Biochemist: Which surface of the Spiroplasma ribosomal processing cysteine protease Prp does this antibody Fv cover?

Structural biologist: Mainly a helix, a loop and a strand near the C-terminus. All structures and effects of substitutions here are computed, not measured.

Biochemist: The target sequence is MVQAKVTFREQTIQLIEITGHAEAGEFGNDLVCAGITAIVSGALNGLDLLHHSKVKLTVLENQIIIKVIKQDSDLQKLLQFLLIQLQTINVQYPKNFAIEEVL

The starting Fv is VH: EVQLLESGGGLVQPGGSLRLSCAASGLISNLYMLTWVRQAPGKGLEWVSGILAINNIIYYADSVKGRFTISRDNSKNTLYLQMNSLRAEDTAVYYCAKFNYSRYLFDYWGQGTLVTVSS VL: DIQMTQSPSSLSASVGDRVTITCRSSQGVDRFLAWYQQKPEKAPQSLIYAATKLQSGVPSRFSGSGSGTDFTLTISNLQPEDFATYYCQQYDEGLITFGGGTKVEIK

Predicted starting complex, target first:
């Protein structure tokens, strides 16, 4: 199962952690993993190219961490866009993808 | 913080109609369903209907399908429940409640509004 | 809709007792099982989510267990404030069902 943990600070996104995206599984789980991988891979490249100095990106075999180093309103719009895409998958496939939001 | 305030309860005759409102504030994320949950006097809880914030998909309990209509005005942050063809068994306290889609539980409740369906 | 059968419907217990409340679903509900406490004339308050996880601020004497179709709420060392009605709740594909409730009364 893929899991995401989103930590907010003062109503802005501070940290996004994604685990389990590389795990093989049942038919529905493979489709969810592929969708999340596509969304997150594009987001990582966009964040790196557009906001390199304001975000720390960590990519491991089964863990992705997006950490805000310096808040910026344009960065927050991109992070909110990513979160909405993940939320869209989550509500359609709650057994295969879980999001925990820490406020 | 999240605040939910219901209004519109009252006495209505069987076959009648009533519209409930819930003013909502403090909603930050899209991972929630705004819902109506009812409790008949001395009885247990019954979920009635909900609308999912991110995509506006609507769900109904079988007991109210075809008679009740849930809707939301996002510009006013107000949830509505239009209740038609009311029956005595619809008598209950109606709660506006926020269903958390991260934990799959109700994390915020209003104070409730009483609907009495009686001759 | 998934049916939730909660038992017992009521029980009597003393302060300090260990009480156990069970909830059975008509179909598997994965981890989408929550427990609530409700006191008279108040809205319910959540205790446990994902069958076993404690909500913030809930005393550790509350615990949840089970998976699949059979779930249990346990209250260790029952306190005066724990005399209330308890409900289980499931979620499945947009639909939500509560158990019938268990009233915990002072003996």
């Amino acid at each position: 199962m893929v899991q995401a943990k989103v930590t907010f600070r003062e109503q802005t996104i501070q940290l996004i952690e994604i685990t389990g995206h590389a795990e093989a599984g049942e038919f529905g789980n493979d489709l969810v993993c592929a969708g999340i991988t596509a969304i997150v891979s594009g987001a990582l490249n966009g964040l790196d190219l557009l906001h390199h100095s304001k975000v720390k990106l960590t990519v491991l075999e089964n863990q992705i961490i997006i950490k805000v180093i310096k808040q910026d309103s344009d960065l927050q719009k991109l992070l909110q866009f990513l979160l909405i895409q993940l939320q869209t998958i989550n509500v359609q496939y709650p057994k295969n993808f879980a999001i925990e939001e820490v406020l | 913080e999240v605040q939910l305030l219901e209004s519109g309860g009252g006495l209505v005759q069987p076959g009648g109609s009533l519209r409930l409102s819930c003013a909502a504030s403090g909603l930050i994320s899209n991972l929630y369903m705004l819902t109506w949950v009812r409790q008949a006097p001395g009885k247990g809880l019954e979920w009635v209907s909900g609308i999912l914030a991110i995509n506006n998909i609507i769900y109904y309990a079988d007991s109210v399908k075809g008679r009740f209509t849930i809707s939301r005005d996002n510009s006013k942050n107000t949830l509505y429940l239009q209740m038609n063809s009311l029956r005595a068994e619809d008598t209950a306290v109606y709660y506006c409640a926020k269903f958390n889609y991260s934990r799959y539980l109700f994390d915020y409740w209003g104070q409730g509004t009483l609907v009495t369906v009686s001759s | 809709d998934i049916q939730m059968t909660q038992s017992p419907s009521s029980l009597s217990a003393s302060v300090g007792d260990r009480v156990t409340i069970t909830c059975r679903s008509s179909q598997g509900v994965d981890r989408f099982l929550a427990w609530y406490q409700q006191k008279p004339e108040k809205a319910p308050q959540s205790l446990i989510y994902a069958a076993t996880k404690l909500q913030s601020g809930v005393p550790s004497r509350f615990s949840g267990s089970g998976s699949g179709t059979d779930f249990t709420l346990t209250i260790s060392n029952l306190q005066p404030e724990d005399f209330a009605t308890y409900y289980c709740q499931q979620y499945d594909e947009g639909l939500i069902t509560f158990g019938g409730g268990t009233k915990v009364e002072i003996k």

Numbering is sequential along each chain. HC and LC mark heavy- and light-chain residues; unmarked residues are the target's. Each trial modifies the template, the best design so far. Is HC p.Leu52Val/HC p.Ser102Arg/LC p.Phe32Ala a downgrade?

Structural biologist: Yes, a large predicted downgrade, with no reliable docking. In the template, HC Leu52 rests on Val91, HC Ser102 hydrogen-bonds to the Ile99 backbone, and LC Phe32 lies against Pro94 and Lys95. Arginine may be too bulky so near a backbone, and alanine too small to replace a ring, but the effects are inseparable.

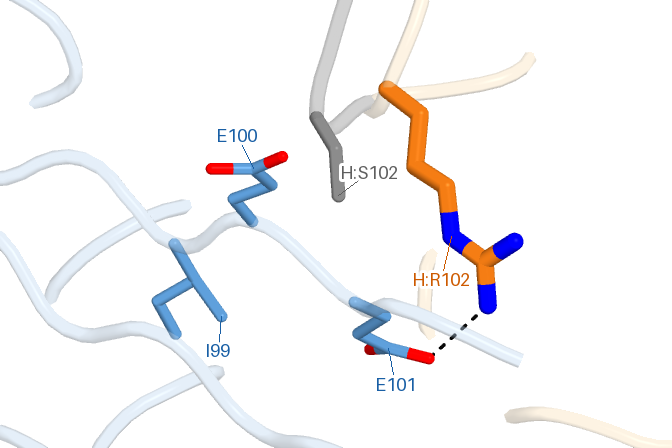
HC p.Ser102Arg near Ile99, Glu100 and Glu101, with the old side chain gray, the new one orange and target residues blue. In every panel, a dashed line is a polar contact in that particular model; a bond that most other predictions lack is treated as absent in the text.

Biochemist: Would HC p.Ile54Thr/LC p.Arg31Val/LC p.Phe32Trp compromise the hold on the target?

Structural biologist: Yes, severely, by prediction; the pose becomes uncertain. Threonine adds polarity where HC Ile54 meets Gln87 and Val91, and tryptophan enlarges the ring at LC 32. LC Arg31 touches Met1 and hydrogen-bonds to the Pro94 backbone, a bond valine's side chain cannot make. Any could contribute.

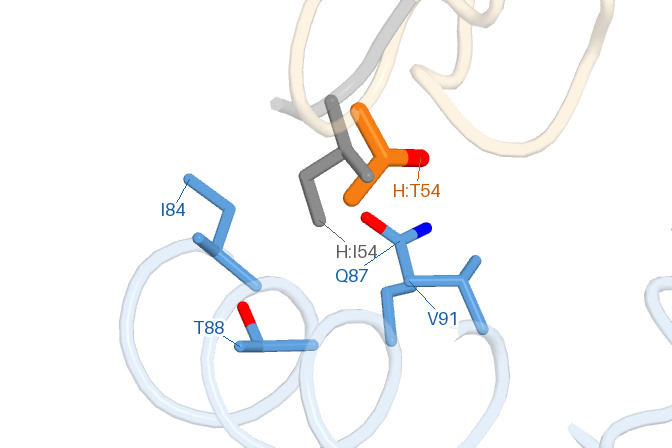
HC p.Ile54Thr with Ile84, Gln87, Thr88 and Val91.

Biochemist: Is HC p.Tyr104Asp favourable for binding?

Structural biologist: No, it is predicted to be highly unfavourable, leaving no dependable pose. HC Tyr104, in CDR-H3, sits against Pro94. Aromatic rings pair well with proline, and a short, charged aspartate is presumably a poor replacement.

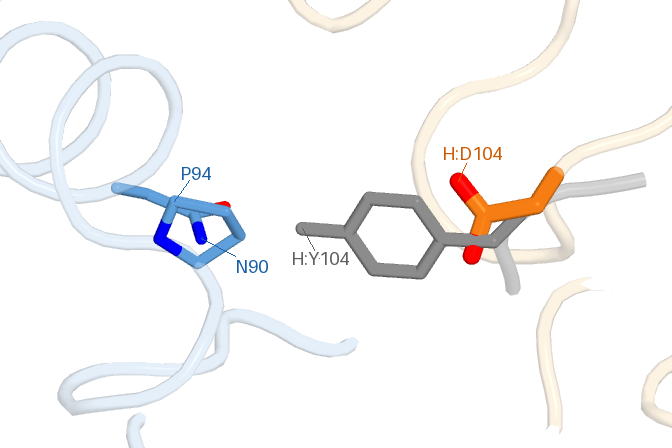
HC p.Tyr104Asp beside Asn90 and Pro94.

Biochemist: Predict the consequence of HC p.Asn30His/p.Ile54Val/p.Tyr101Met for target engagement.

Structural biologist: Stronger engagement is predicted, so this becomes the template. HC 30 trades a hydrogen bond to Gln87 for packing against Ile84, while the smaller HC Val54 keeps both Gln87 and Val91. HC Met101 only grazes Asn90 and Val91, where tyrosine rested on Val91, and HC Tyr104 loosens from Pro94. Histidine's ring may suit the hydrophobic Ile84, though the credit belongs to the set.

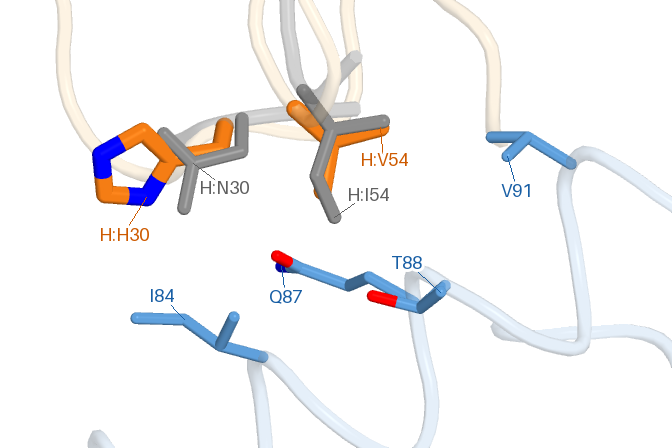
HC p.Ile54Val/p.Asn30His with Ile84, Gln87, Thr88 and Val91.

Biochemist: If HC p.Ser29Arg is the only difference from the template, does binding stay the same?

Structural biologist: No, it is expected to decrease. HC Ser29, in CDR-H1, hydrogen-bonds to Glu101. Arginine might seem a natural partner for glutamate, but it lies against Phe8 instead, and HC Tyr104 regaining Pro94 does not compensate. The site seems to suit a short hydrogen-bond donor.

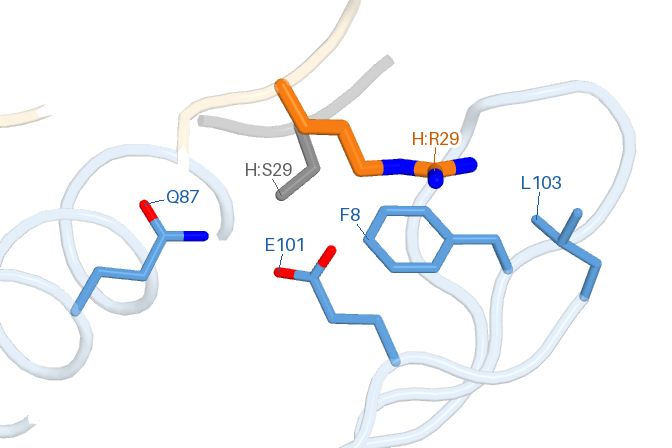
HC p.Ser29Arg among Phe8, Gln87, Glu101 and Leu103.

Biochemist: True or false: HC p.His30Asn/HC p.Tyr104Leu/LC p.Phe32Leu favours binding.

Structural biologist: False; modelled binding is far weaker. HC Asn30 merely brushes Ile84 and Gln87. HC Leu104 skims Pro94, where tyrosine skims Asn90 too, and LC Leu32 keeps Lys95 but loses Pro94. Three rings go at once, and hydrophobicity alone may not replace their flat faces.

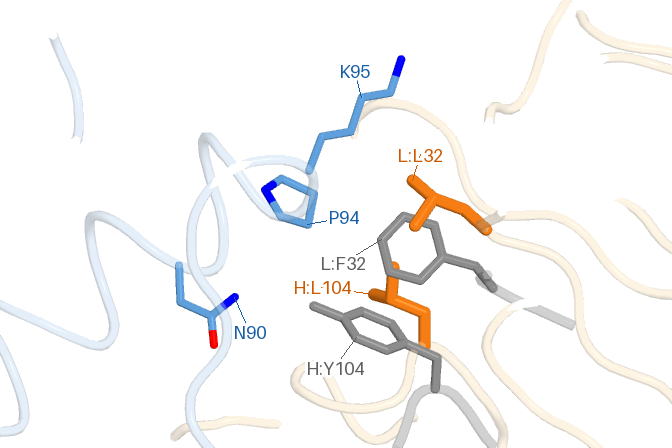
LC p.Phe32Leu/HC p.Tyr104Leu around Asn90, Pro94 and Lys95.

Biochemist: Should HC p.His30Ser/p.Tyr104Ser count as a downgrade?

Structural biologist: Yes, a steep one in the predictions. HC Ser30 gives up Ile84 and hardly reaches Gln87, while HC Ser104 loses tyrosine's light contacts with Asn90 and Pro94. Both serines are probably too short.

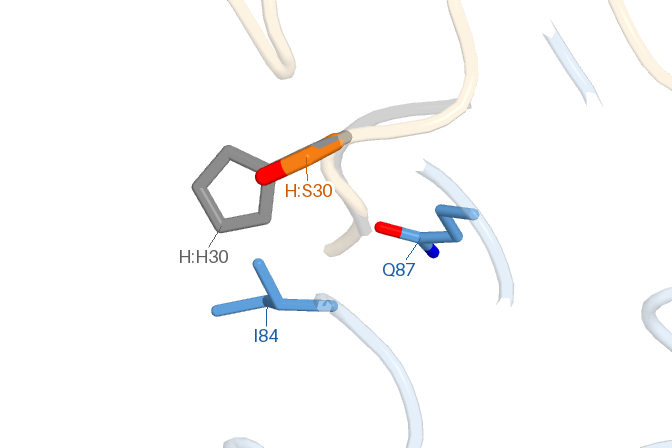
HC p.His30Ser near Ile84 and Gln87.

Biochemist: Is HC p.His30Asn/p.Met101Tyr/p.Tyr104Pro likely to loosen the hold?

Structural biologist: Yes, the computed hold weakens. The restored HC Tyr101 settles against Val91, but HC Asn30 again only brushes the helix, and HC Pro104 has no lasting target contact. Better packing at one position apparently cannot offset the other changes.

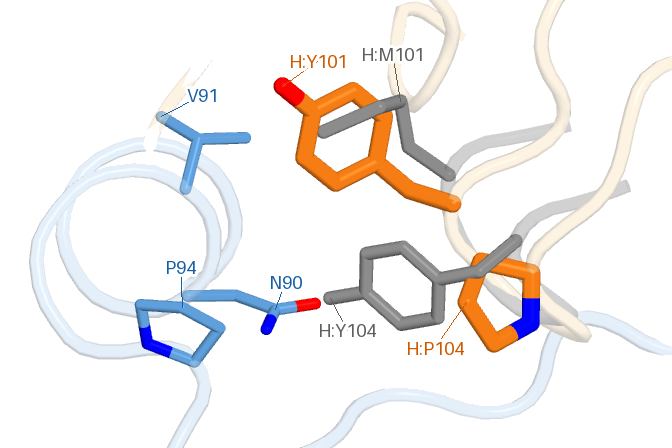
HC p.Met101Tyr/p.Tyr104Pro with Asn90, Val91 and Pro94.

Biochemist: Is LC p.Leu33Phe a favourable change?

Structural biologist: Yes, it is predicted to be favourable and joins the template. Neither side chain makes steady contact with the target, so contacts do not explain the gain. The larger residue might support CDR-L1 behind LC Arg31 and LC Phe32, but that is conjecture.

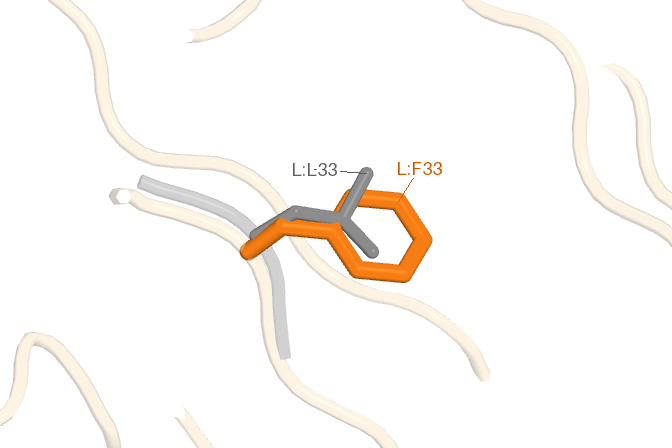
LC p.Leu33Phe, with no target residue close enough to be drawn.

Biochemist: What do you predict for engagement with LC p.Asp30Lys/p.Phe32Met?

Structural biologist: Probably weaker engagement. LC Asp30 has no persistent contact, but lysine there brings a positive charge close to Lys95. LC Met32 keeps Pro94 and loses Lys95, and LC Arg31 loses its bond to the Pro94 backbone. Repulsion and reduced packing could both matter.

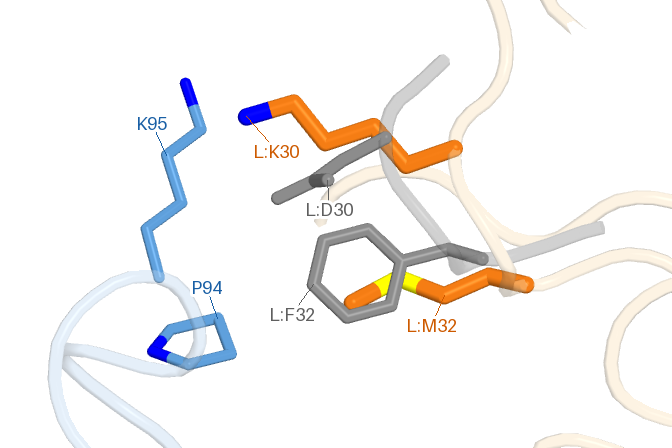
LC p.Phe32Met/p.Asp30Lys beside Pro94 and Lys95.

Biochemist: With only HC p.Ser29Leu/p.Ser102His changed, does binding remain the same?

Structural biologist: No, predicted binding falls sharply, and no credible pose emerges. In this template HC Ser29 hydrogen-bonds to both Gln87 and Glu101, which leucine's side chain cannot do. Histidine may be too large for HC Ser102's place against the Ile99 backbone, though either substitution could be responsible.

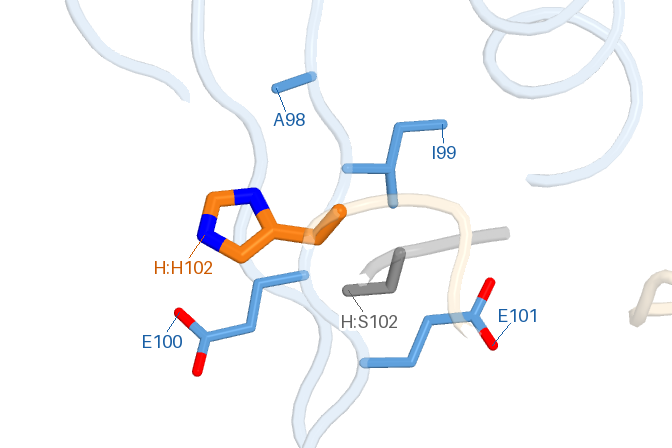
HC p.Ser102His along Ala98, Ile99, Glu100 and Glu101.

Biochemist: True or false: HC p.Ser29His/LC p.Arg31Phe/LC p.Phe32Ile favours binding.

Structural biologist: False; it is expected to disfavour binding heavily. HC His29, like arginine earlier, lies on Phe8 without serine's hydrogen bonds. LC Phe31 and LC Ile32 both lose steady contact, giving up Pro94 and Lys95. The design seems to lose anchors at both ends of the site.

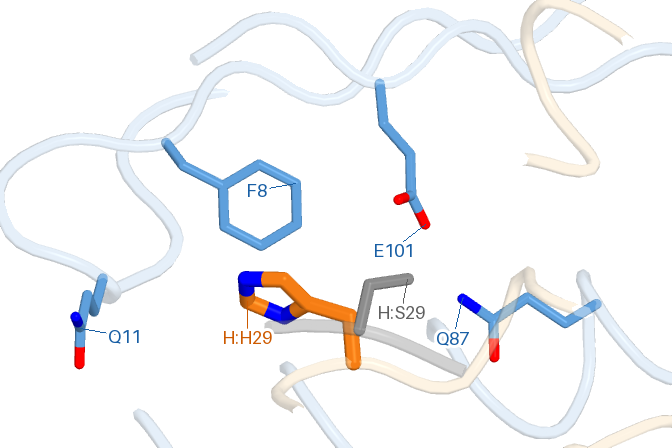
HC p.Ser29His among Phe8, Gln11, Gln87 and Glu101.

Biochemist: Is HC p.Leu52Val/p.Ile57Lys a downgrade from the template?

Structural biologist: No, a predicted upgrade, and both are carried forward. By now HC Leu52 has no stable target contact, and valine there just grazes Val91; HC 57 stays clear with either residue. Elsewhere, HC Ile28 gains packing on Phe8, and HC Met101 on Val91, so these CDR-H2 changes may act indirectly. This also suggests that HC p.Leu52Val alone need not explain the first trial's loss.

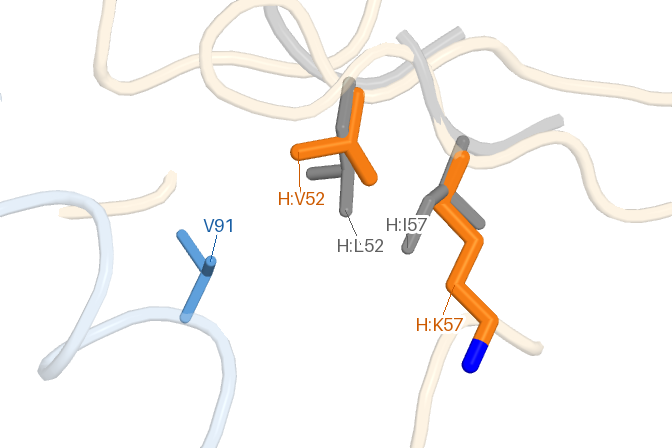
HC p.Leu52Val/p.Ile57Lys with Val91.

Biochemist: Would HC p.Leu31Ile/p.Tyr104Thr compromise the hold?

Structural biologist: Yes, the modelled hold is much weaker. HC Ile31 keeps leucine's partners, Gln87, Ile99 and Glu101, but HC Thr104 loses touch with Asn90 and Pro94. HC Val54 gains Thr88, yet HC Ile28 leaves Phe8, and the hydrogen bonds from HC Ser29 to Gln87 and LC Arg31 to Pro94 disappear. Either substitution might shift how the Fv sits.

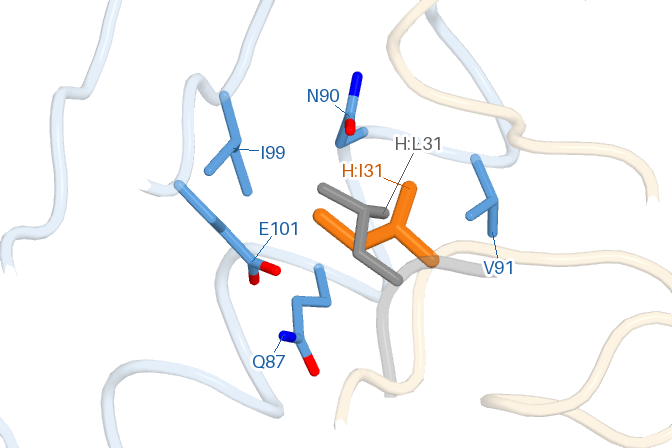
HC p.Leu31Ile amid Gln87, Asn90, Val91, Ile99 and Glu101.

Biochemist: Is HC p.Leu31Val favourable for binding?

Structural biologist: No, very unfavourable by prediction. Valine retains Gln87 and Glu101 but no longer reaches Ile99, and HC Ser29 again loses its bond to Gln87. New contacts of HC Ile28 with Leu103 and HC Val54 with Thr88 do not make up for it. Leucine's reach and shape seem to fit between helix and strand better than a side chain that branches nearer the backbone.

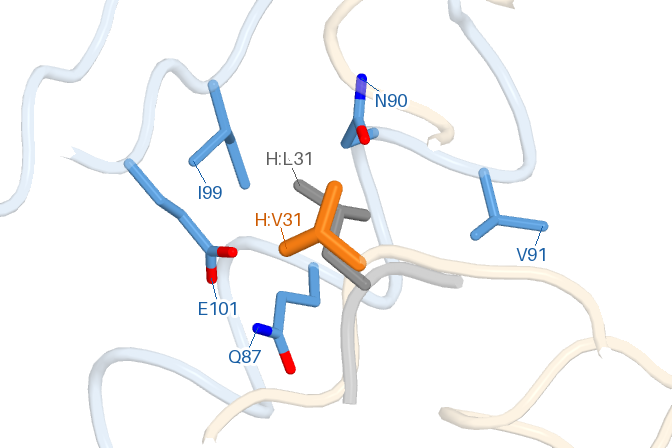
HC p.Leu31Val amid Gln87, Asn90, Val91, Ile99 and Glu101.

Biochemist: Which design is best overall?

Structural biologist: The one carrying HC p.Asn30His/p.Leu52Val/p.Ile54Val/p.Ile57Lys/p.Tyr101Met and LC p.Leu33Phe. Its interface is confidently modelled, and it is predicted to bind far better than the start.

Its sequence is VH: EVQLLESGGGLVQPGGSLRLSCAASGLISHLYMLTWVRQAPGKGLEWVSGIVAVNNKIYYADSVKGRFTISRDNSKNTLYLQMNSLRAEDTAVYYCAKFNMSRYLFDYWGQGTLVTVSS VL: DIQMTQSPSSLSASVGDRVTITCRSSQGVDRFFAWYQQKPEKAPQSLIYAATKLQSGVPSRFSGSGSGTDFTLTISNLQPEDFATYYCQQYDEGLITFGGGTKVEIK

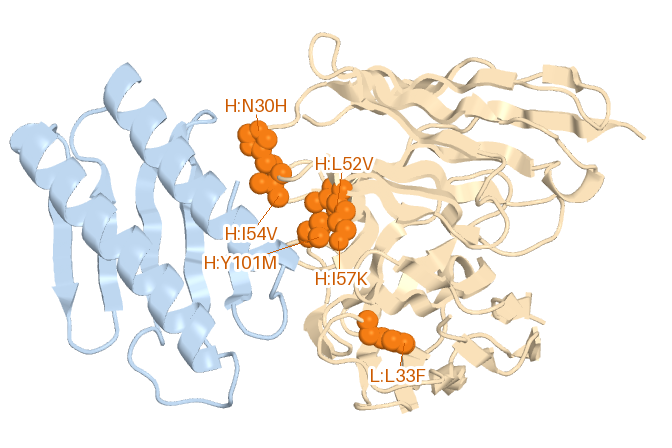
The whole final complex, with the target pale blue, the binder pale orange and side chains that differ from the start as orange spheres.

Biochemist: So what does this target want from a binder?

Structural biologist: The predictions favour packing along the helix, with HC His30 on Ile84, HC Val54 on Gln87 and Val91, and HC Met101 on Val91, although those three arrive together. Leucine at HC 31 bridges Gln87 to Ile99 and Glu101, while HC Ile28 covers Phe8 and Gln11. Small hydroxyl side chains appear to suit HC 29, bonding to Gln87 and Glu101, and HC 102, bonding to the Ile99 backbone. At the loop, the predictions favour LC Arg31 for the Pro94 backbone, LC Phe32 against Pro94 and Lys95, and tyrosine at HC 104, despite its light final contact.

They argue against enlarging either serine, shortening HC Leu31, replacing HC Tyr104 or LC Phe32, and adding positive charge beside Lys95. The evidence is clearest for HC 29, 31 and 104, where single substitutions isolate the predicted loss.